Researcher: The target is an HTH hxlR-type domain-containing protein from Halobacteriales: MAQERDDRKASTESDQAEGFPARGPATGDSVFGDGEDCLCPATGTIETLGRKYALQVFCAVGALDPARFGDLESAIPDASTSTLSDRLDELEAEELIAREQYDEIPPRVEYELTDEGRELGERLTPLVEWLRGREE

The starting nanobody, numbered sequentially, is: QVQLAETGGGLVQPGGARTLSCAASESLSWFWAMGWYRQAPGKPRELVAEIAFLGIEIYGDSLKGRFTISRDNAANTVNLQMNNLAPEDTALYYCNARRLFSGGSLDYWGQGTQVTVSS

Structure prediction before any mutation:
Amino acid sequence: MAQERDDRKASTESDQAEGFPARGPATGDSVFGDGEDCLCPATGTIETLGRKYALQVFCAVGALDPARFGDLESAIPDASTSTLSDRLDELEAEELIAREQYDEIPPRVEYELTDEGRELGERLTPLVEWLRGREE
Amino acid sequence: QVQLAETGGGLVQPGGARTLSCAASESLSWFWAMGWYRQAPGKPRELVAEIAFLGIEIYGDSLKGRFTISRDNAANTVNLQMNNLAPEDTALYYCNARRLFSGGSLDYWGQGTQVTVSS
Repeated sequence: MAQERDDRKASTESDQAEGFPARGPATGDSVFGDGEDCLCPATGTIETLGRKYALQVFCAVGALDPARFGDLESAIPDASTSTLSDRLDELEAEELIAREQYDEIPPRVEYELTDEGRELGERLTPLVEWLRGREE
Repeated sequence: QVQLAETGGGLVQPGGARTLSCAASESLSWFWAMGWYRQAPGKPRELVAEIAFLGIEIYGDSLKGRFTISRDNAANTVNLQMNNLAPEDTALYYCNARRLFSGGSLDYWGQGTQVTVSS
């Protein structure tokens, strides 16, 4: 399990305009609307997972375990470099993934799921199974 | 007890094609990711291809777009289509499946199937 953590960037510039589908729930950037963020349980992790490519990045990190940035670029080719960087920073800030940097030349950076990330993954499994059943 | 069974290995000529199949004893949706690794004699095991939760496909660096992974939910298999095979693709190919749970992860491995590309 990786033990290193970086501070998360607050940037959301590149493709950040889209979280859930454009005609999804509330305006603003939260699942439950933008008021005063009065829906406390809905703001942190749920909002992060709802950003474009966030679940795909999370999924790819767990599948590669560990993942390097280039592997993620290859796995999610439609996401820009800055968008991937932002999603990784946001997932790290939610303690769902951990970043490890090794002192090499050039430096090697790897990502892996935290214990909390693995717990989230376990809870997502029944949801995905249910969704697959709906498509058949 | 999770079981993974590989089929499809064998001898093939350079430039040829082959499909490997991995049947799982659990539903494919039970795993976070499933895929293929390979190990040539005297070399470390390396990722070939993996299909993850949400259908994300991940490929190893050395494949140059020649391999395609797919999921067949009706057959409960994960398949690797290998095209334009070369002698350097000769290896023992292993099916792998990963399940996540709180506190860790668990990898399941098949026994492997040999693919040999004649020189």

Modeller: All structures and binding outcomes here are computer predictions rather than measurements.

Researcher: The first trial puts arginine in place of the binder's Ser102, in CDR3, which touches target Glu119 and hydrogen-bonds through its backbone to Glu122.

Modeller: The modelled interface improves, making this the best design so far. Arg102 forms salt bridges with target Glu116 and Glu119 and touches Asp115. A long, positive side chain probably suits this acidic stretch of helix.

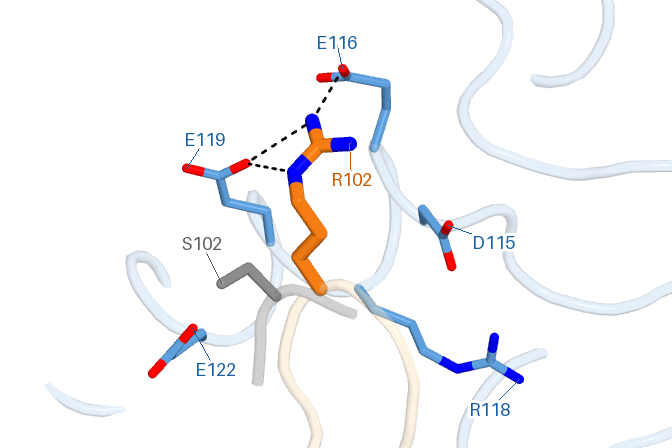
Arginine replacing Ser102 near target Glu116 and Glu119, with the old side chain gray, the new orange and the target blue. The close-ups each come from a single predicted structure, whose polar contacts are dashed; only those that persist from model to model count as bonds in the text.

Researcher: What about aspartate for Gly55 and valine for Ile56, in CDR2? The glycine has no steady partner, while the isoleucine meets target Gln56 and Cys59.

Modeller: Together they are predicted to be neutral, and neither is kept. Val56 retains both contacts, and Asp55 pairs with target Arg132 without a net gain.

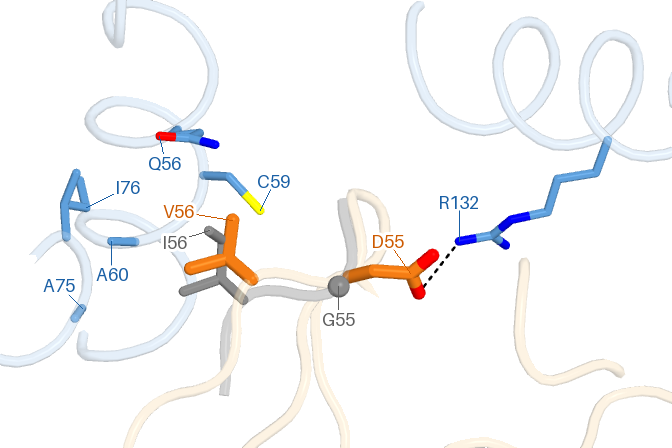
Aspartate at 55 and valine at 56, with target Gln56, Cys59 and Arg132.

Researcher: Next come leucine for Ser29, proline for Ala52, glutamate for Arg98 and tyrosine for Phe101. On the target, Ser29 contacts Thr125 and Glu129, Arg98 hydrogen-bonds to Ala63's backbone, and the others make glancing contact.

Modeller: This is a far poorer predicted binder, with no reliable placement. Glutamate cannot donate arginine's hydrogen bond, but any of the four could be responsible.

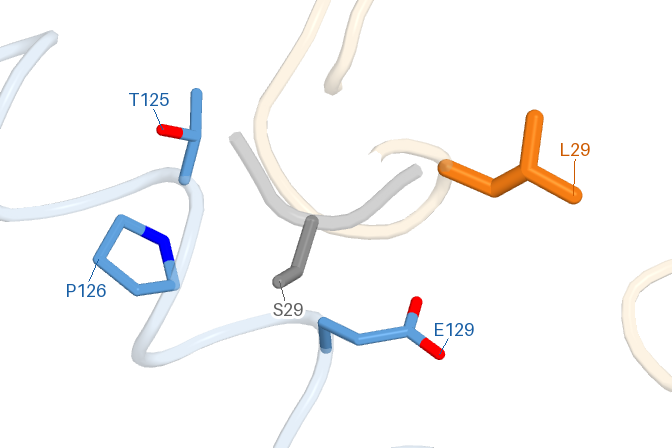
Leucine replacing Ser29, overlaid on the earlier pose near target Thr125 and Glu129.

Researcher: Suppose Ser29 becomes aspartate, Phe31 leucine, Phe53 histidine and Phe101 valine. Phe53 lies against target Cys59, Leu124, Thr125 and Val128; the other phenylalanines only graze the surface.

Modeller: The modelled interface deteriorates sharply. Asp29 pairs with target Arg132 but sits beside negative Glu129, and His53 loses target Leu124. Charge repulsion and weaker hydrophobic packing may both contribute.

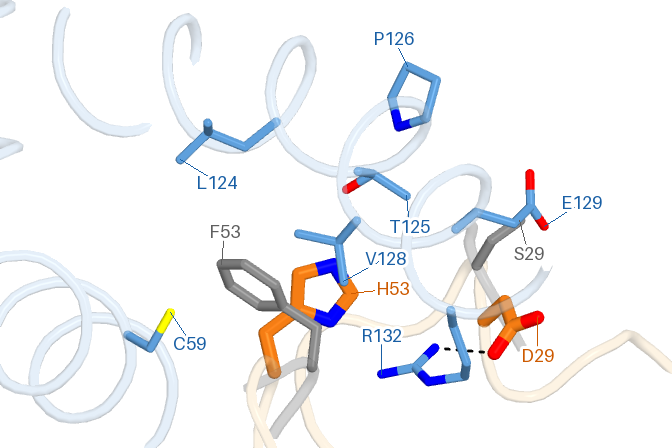
Histidine at 53 and aspartate at 29, with target Leu124, Val128, Glu129 and Arg132.

Researcher: And phenylalanine in place of Ala33, a CDR1 residue that just brushes target Ala63?

Modeller: It scores below the best design so far. Phe33 reaches target Gly62 and Ala63, but binder Trp32 loses both, along with its hydrogen bond to target Cys59. The added ring seems to crowd out its neighbour.

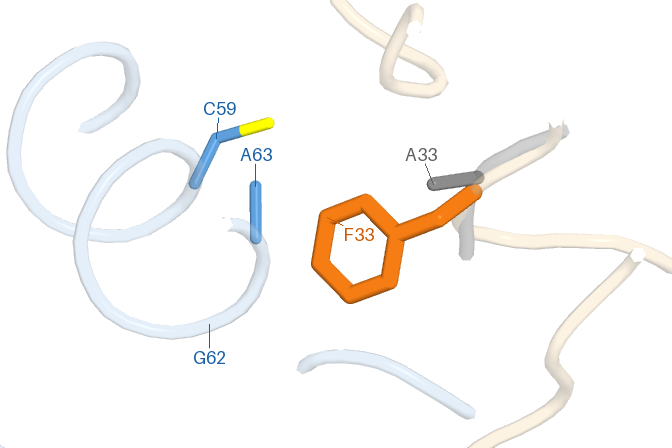
Phenylalanine replacing Ala33 beside target Gly62 and Ala63, with the old binder overlaid on the new pose.

Researcher: Now take tryptophan for Leu100 and proline for Phe101. The leucine rests on target Gly62 and Arg118; the phenylalanine skims Arg118 and Glu122.

Modeller: The pair is predicted to be strongly deleterious. Trp100 adds target Ala63 and Leu113, yet binder Trp32 suffers the same losses as before. Bulk may again be displacing it, though proline could also distort the loop.

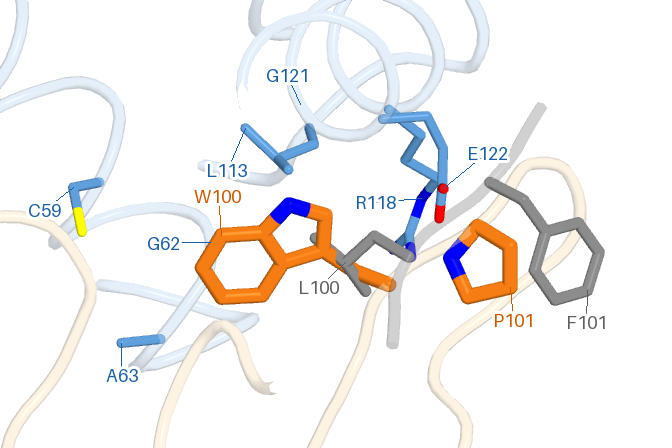
Tryptophan at 100 and proline at 101, with target Gly62, Ala63, Leu113 and Arg118.

Researcher: How about tyrosine for Leu54, which touches target Leu55, Cys59 and Val128, plus leucine for Gly104, at the fringe of target Arg118?

Modeller: That scores far lower. Tyr54 trades target Val128 for Gln56, and binder Arg99 loses a salt bridge to target Glu122. Other contacts form, however, so the large drop is not readily explained.

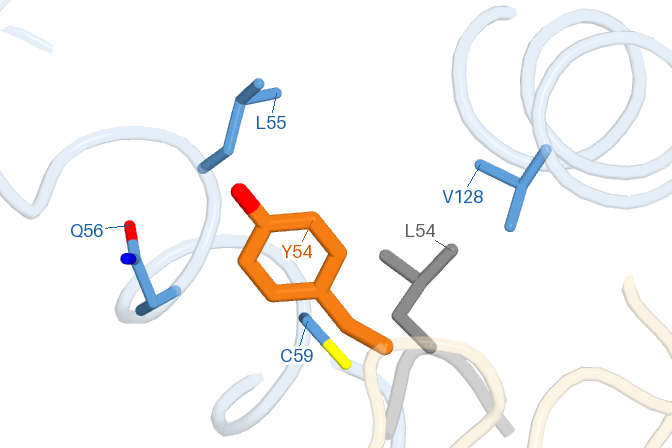
Tyrosine replacing Leu54, with target Leu55, Gln56, Cys59 and Val128.

Researcher: What if asparagine replaces Trp30, which grazes target Thr125, and glycine replaces Leu100, against target Gly62 and Arg118?

Modeller: The change is predicted to be very harmful, leaving no dependable binding pose. Removing two hydrophobic side chains may cost packing or loop support.

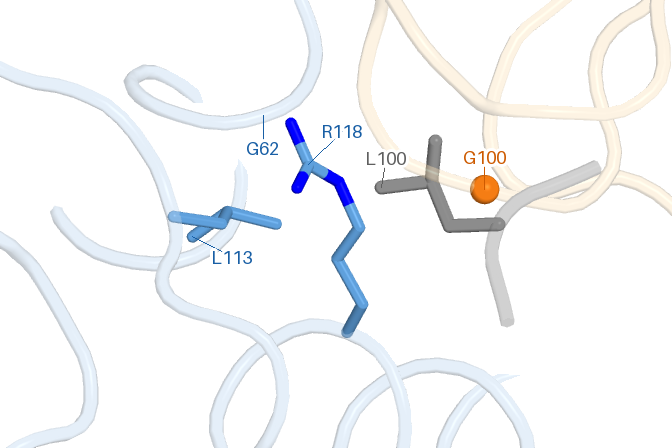
Glycine replacing Leu100, overlaid on the earlier pose near target Gly62 and Arg118.

Researcher: Consider arginine for Ser27, serine for Phe53, asparagine for Arg102 and tryptophan for Gly104. Phe53 covers the target's Val128 patch, Arg102 pairs with its glutamates, and the others are peripheral.

Modeller: The variant scores far below the best design so far, and its position is uncertain. Losing both a hydrophobic contact and the positive charge is a plausible cause.

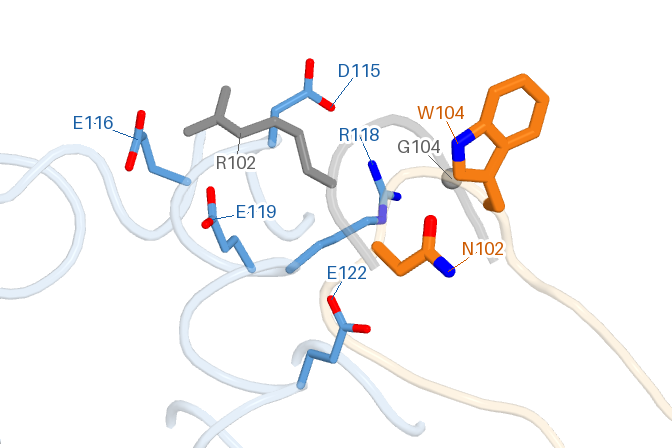
Asparagine at 102 and tryptophan at 104, overlaid on the earlier pose near target Glu116, Arg118 and Glu119.

Researcher: Another trial has glycine for Phe31, isoleucine for Ala52, valine for Ile58 and aspartate for Leu100. The first two hardly reach the target; Ile58 meets its Ala63 and Leu64, and Leu100 its Gly62 and Arg118.

Modeller: Predicted binding is much poorer, with no convincing pose. Aspartate may be a poor substitute for leucine's packing, but its effect is not isolated.

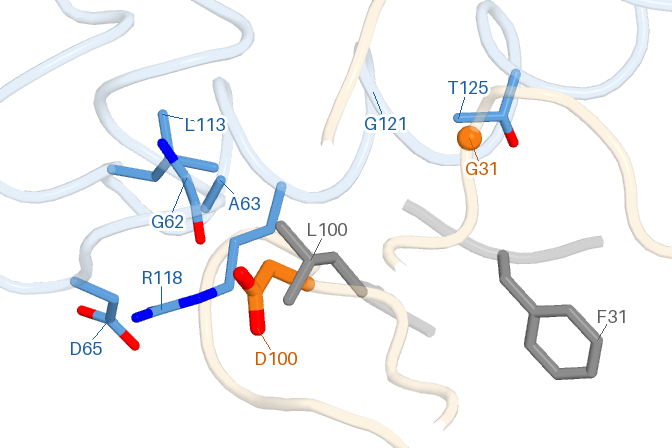
Aspartate at 100 and glycine at 31, overlaid on the earlier pose near target Gly62, Arg118 and Thr125.

Researcher: What does tyrosine alone do in place of Phe53, amid target Cys59, Leu124, Thr125 and Val128?

Modeller: It is predicted to be harmful. Tyr53 keeps those neighbours and hydrogen-bonds to target Thr125, but loses a backbone bond to target Arg132, while binder Trp32 and Ile56 each lose a contact. The hydroxyl may shift the fit on this largely nonpolar patch.

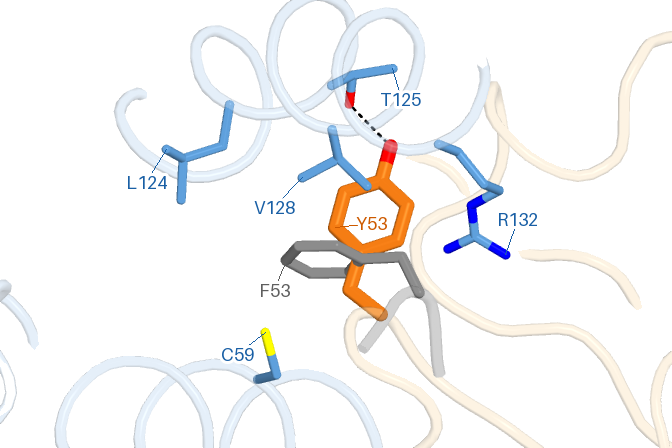
Tyrosine replacing Phe53 near target Thr125 and Val128, with the old binder overlaid on the new pose.

Researcher: Then methionine for Trp30, arginine for Phe31, tryptophan for Phe53 and glycine for Arg98? On the target, the first two brush Thr125, Phe53 occupies that same patch, and Arg98 bonds to Ala63.

Modeller: The modelled interface deteriorates severely, and no pose is trustworthy. Crowding at 53 or the missing hydrogen-bond donor at 98 could be involved.

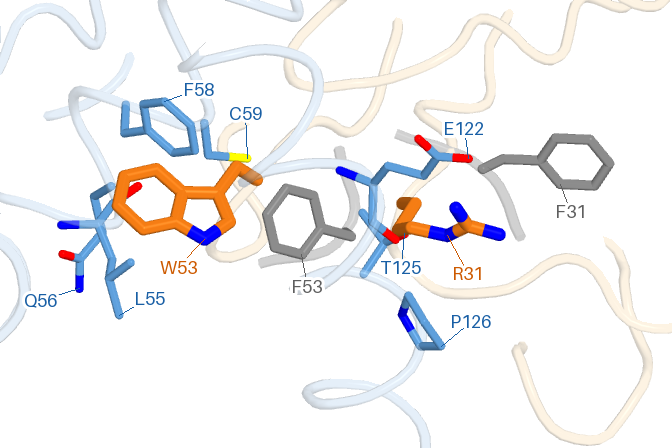
Tryptophan at 53 and arginine at 31, overlaid on the earlier pose near target Cys59 and Thr125.

Researcher: Take alanine for Ser27, arginine for Phe53, glutamate for Leu54 and tyrosine for Arg102. Ser27 skims target Glu129, Phe53 and Leu54 share target Cys59 and Val128, and Arg102 holds its salt bridges.

Modeller: This set is predicted to be highly deleterious and gives no settled pose. It puts charges at hydrophobic contacts and removes one beside the target's glutamates, probably mismatching both sites.

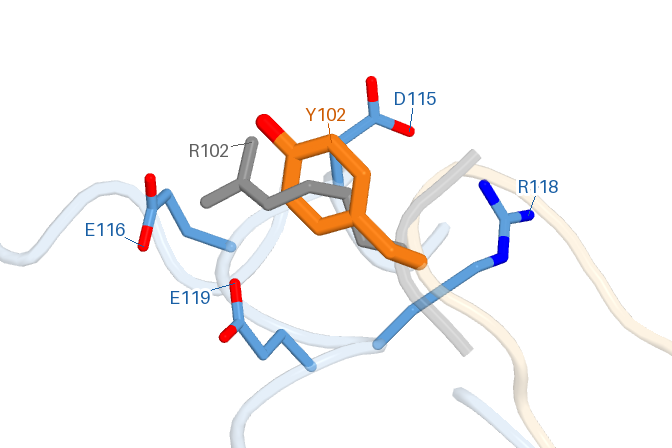
Tyrosine replacing Arg102, overlaid on the earlier pose near target Glu116 and Glu119.

Researcher: What about phenylalanine in place of Trp32, with aspartate for the unengaged Gly55? Trp32 touches target Phe58, Cys59, Gly62, Ala63, Leu113 and Gly121, and hydrogen-bonds to Cys59's backbone.

Modeller: This is a better predicted binder and becomes the best design so far. Phe32 gives up the hydrogen bond and target Phe58 and Leu113, while Asp55 pairs with target Arg132. The smaller ring may sit more easily, since Asp55 brought no gain alongside Val56, but neither mutation appears alone.

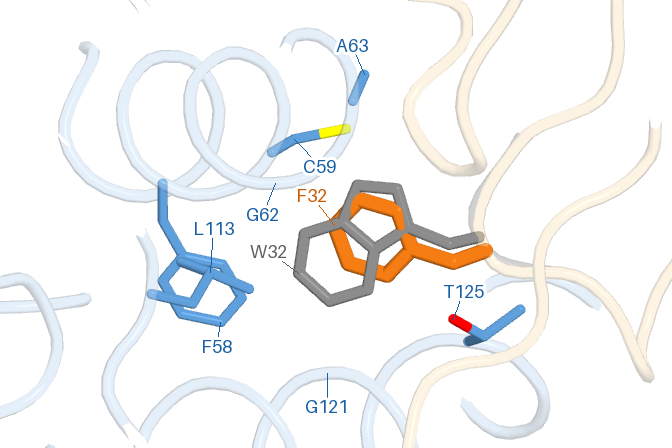
Phenylalanine replacing Trp32, with target Cys59, Gly62, Ala63 and Gly121.

Researcher: From there, try leucine for Phe53, valine for Ile56, leucine for Ile58 and lysine for Arg98. On the target, Phe53 covers the Val128 patch, Ile56 meets Gln56, Cys59 and Ala60, Ile58 touches Leu64, and Arg98 bonds to the Gly62 and Ala63 backbone.

Modeller: The modelled interface improves, and all four are kept. Leu53 preserves the ring's packing partners, Val56 drops Cys59, Leu58 adds Ala60, and Lys98 still bonds to Ala63. Binder Phe32 also reaches target Phe58. These conservative mutations may jointly allow a snugger fit.

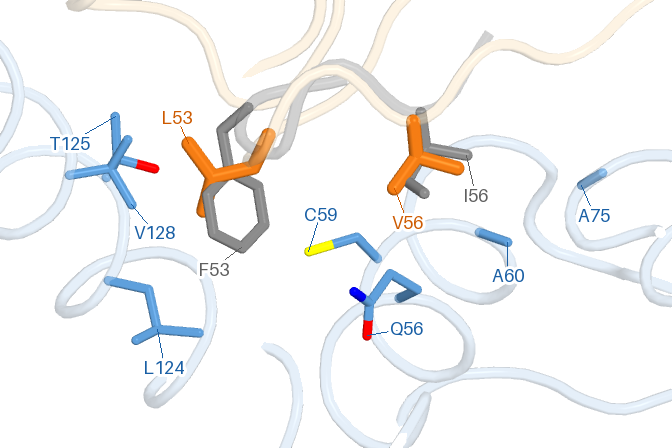
Leucine at 53 and valine at 56, with target Gln56, Cys59, Ala60 and Val128.

Researcher: Which design is best overall?

Modeller: That one, which is a far better predicted binder than the start: QVQLAETGGGLVQPGGARTLSCAASESLSWFFAMGWYRQAPGKPRELVAEIALLDVELYGDSLKGRFTISRDNAANTVNLQMNNLAPEDTALYYCNAKRLFRGGSLDYWGQGTQVTVSS

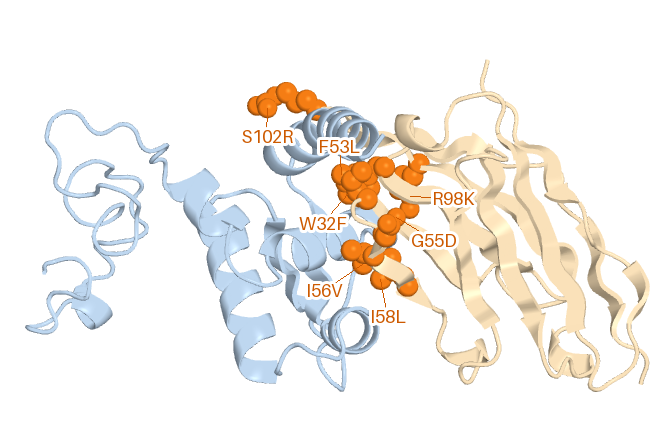
The final complex, with the target pale blue, the binder pale orange and mutated side chains as orange spheres.

Researcher: So what does this target want?

Modeller: The predictions favor moderately sized hydrophobic side chains against its helices. That means phenylalanine at binder 32 over target Cys59, Gly62 and Ala63, with small alanine at 33. Aliphatic residues at binder 53, 54, 56 and 58 cover target Leu55, Ala60, Leu64, Leu124 and Val128, while binder Leu100 rests on target Arg118.

Around that core, they favor arginine at binder 102 facing target Glu116 and Glu119, and a positive hydrogen-bond donor at 98 for target Ala63's backbone. Aspartate at binder 55 pairs with target Arg132, though its own benefit is unproven.

They disfavor a bulky ring at binder 33 and tyrosine at 53. Less certainly, since the evidence comes from combined mutations, they argue against polar or charged residues at 53 and 54, and against replacing Leu100 with something much larger, much smaller or acidic.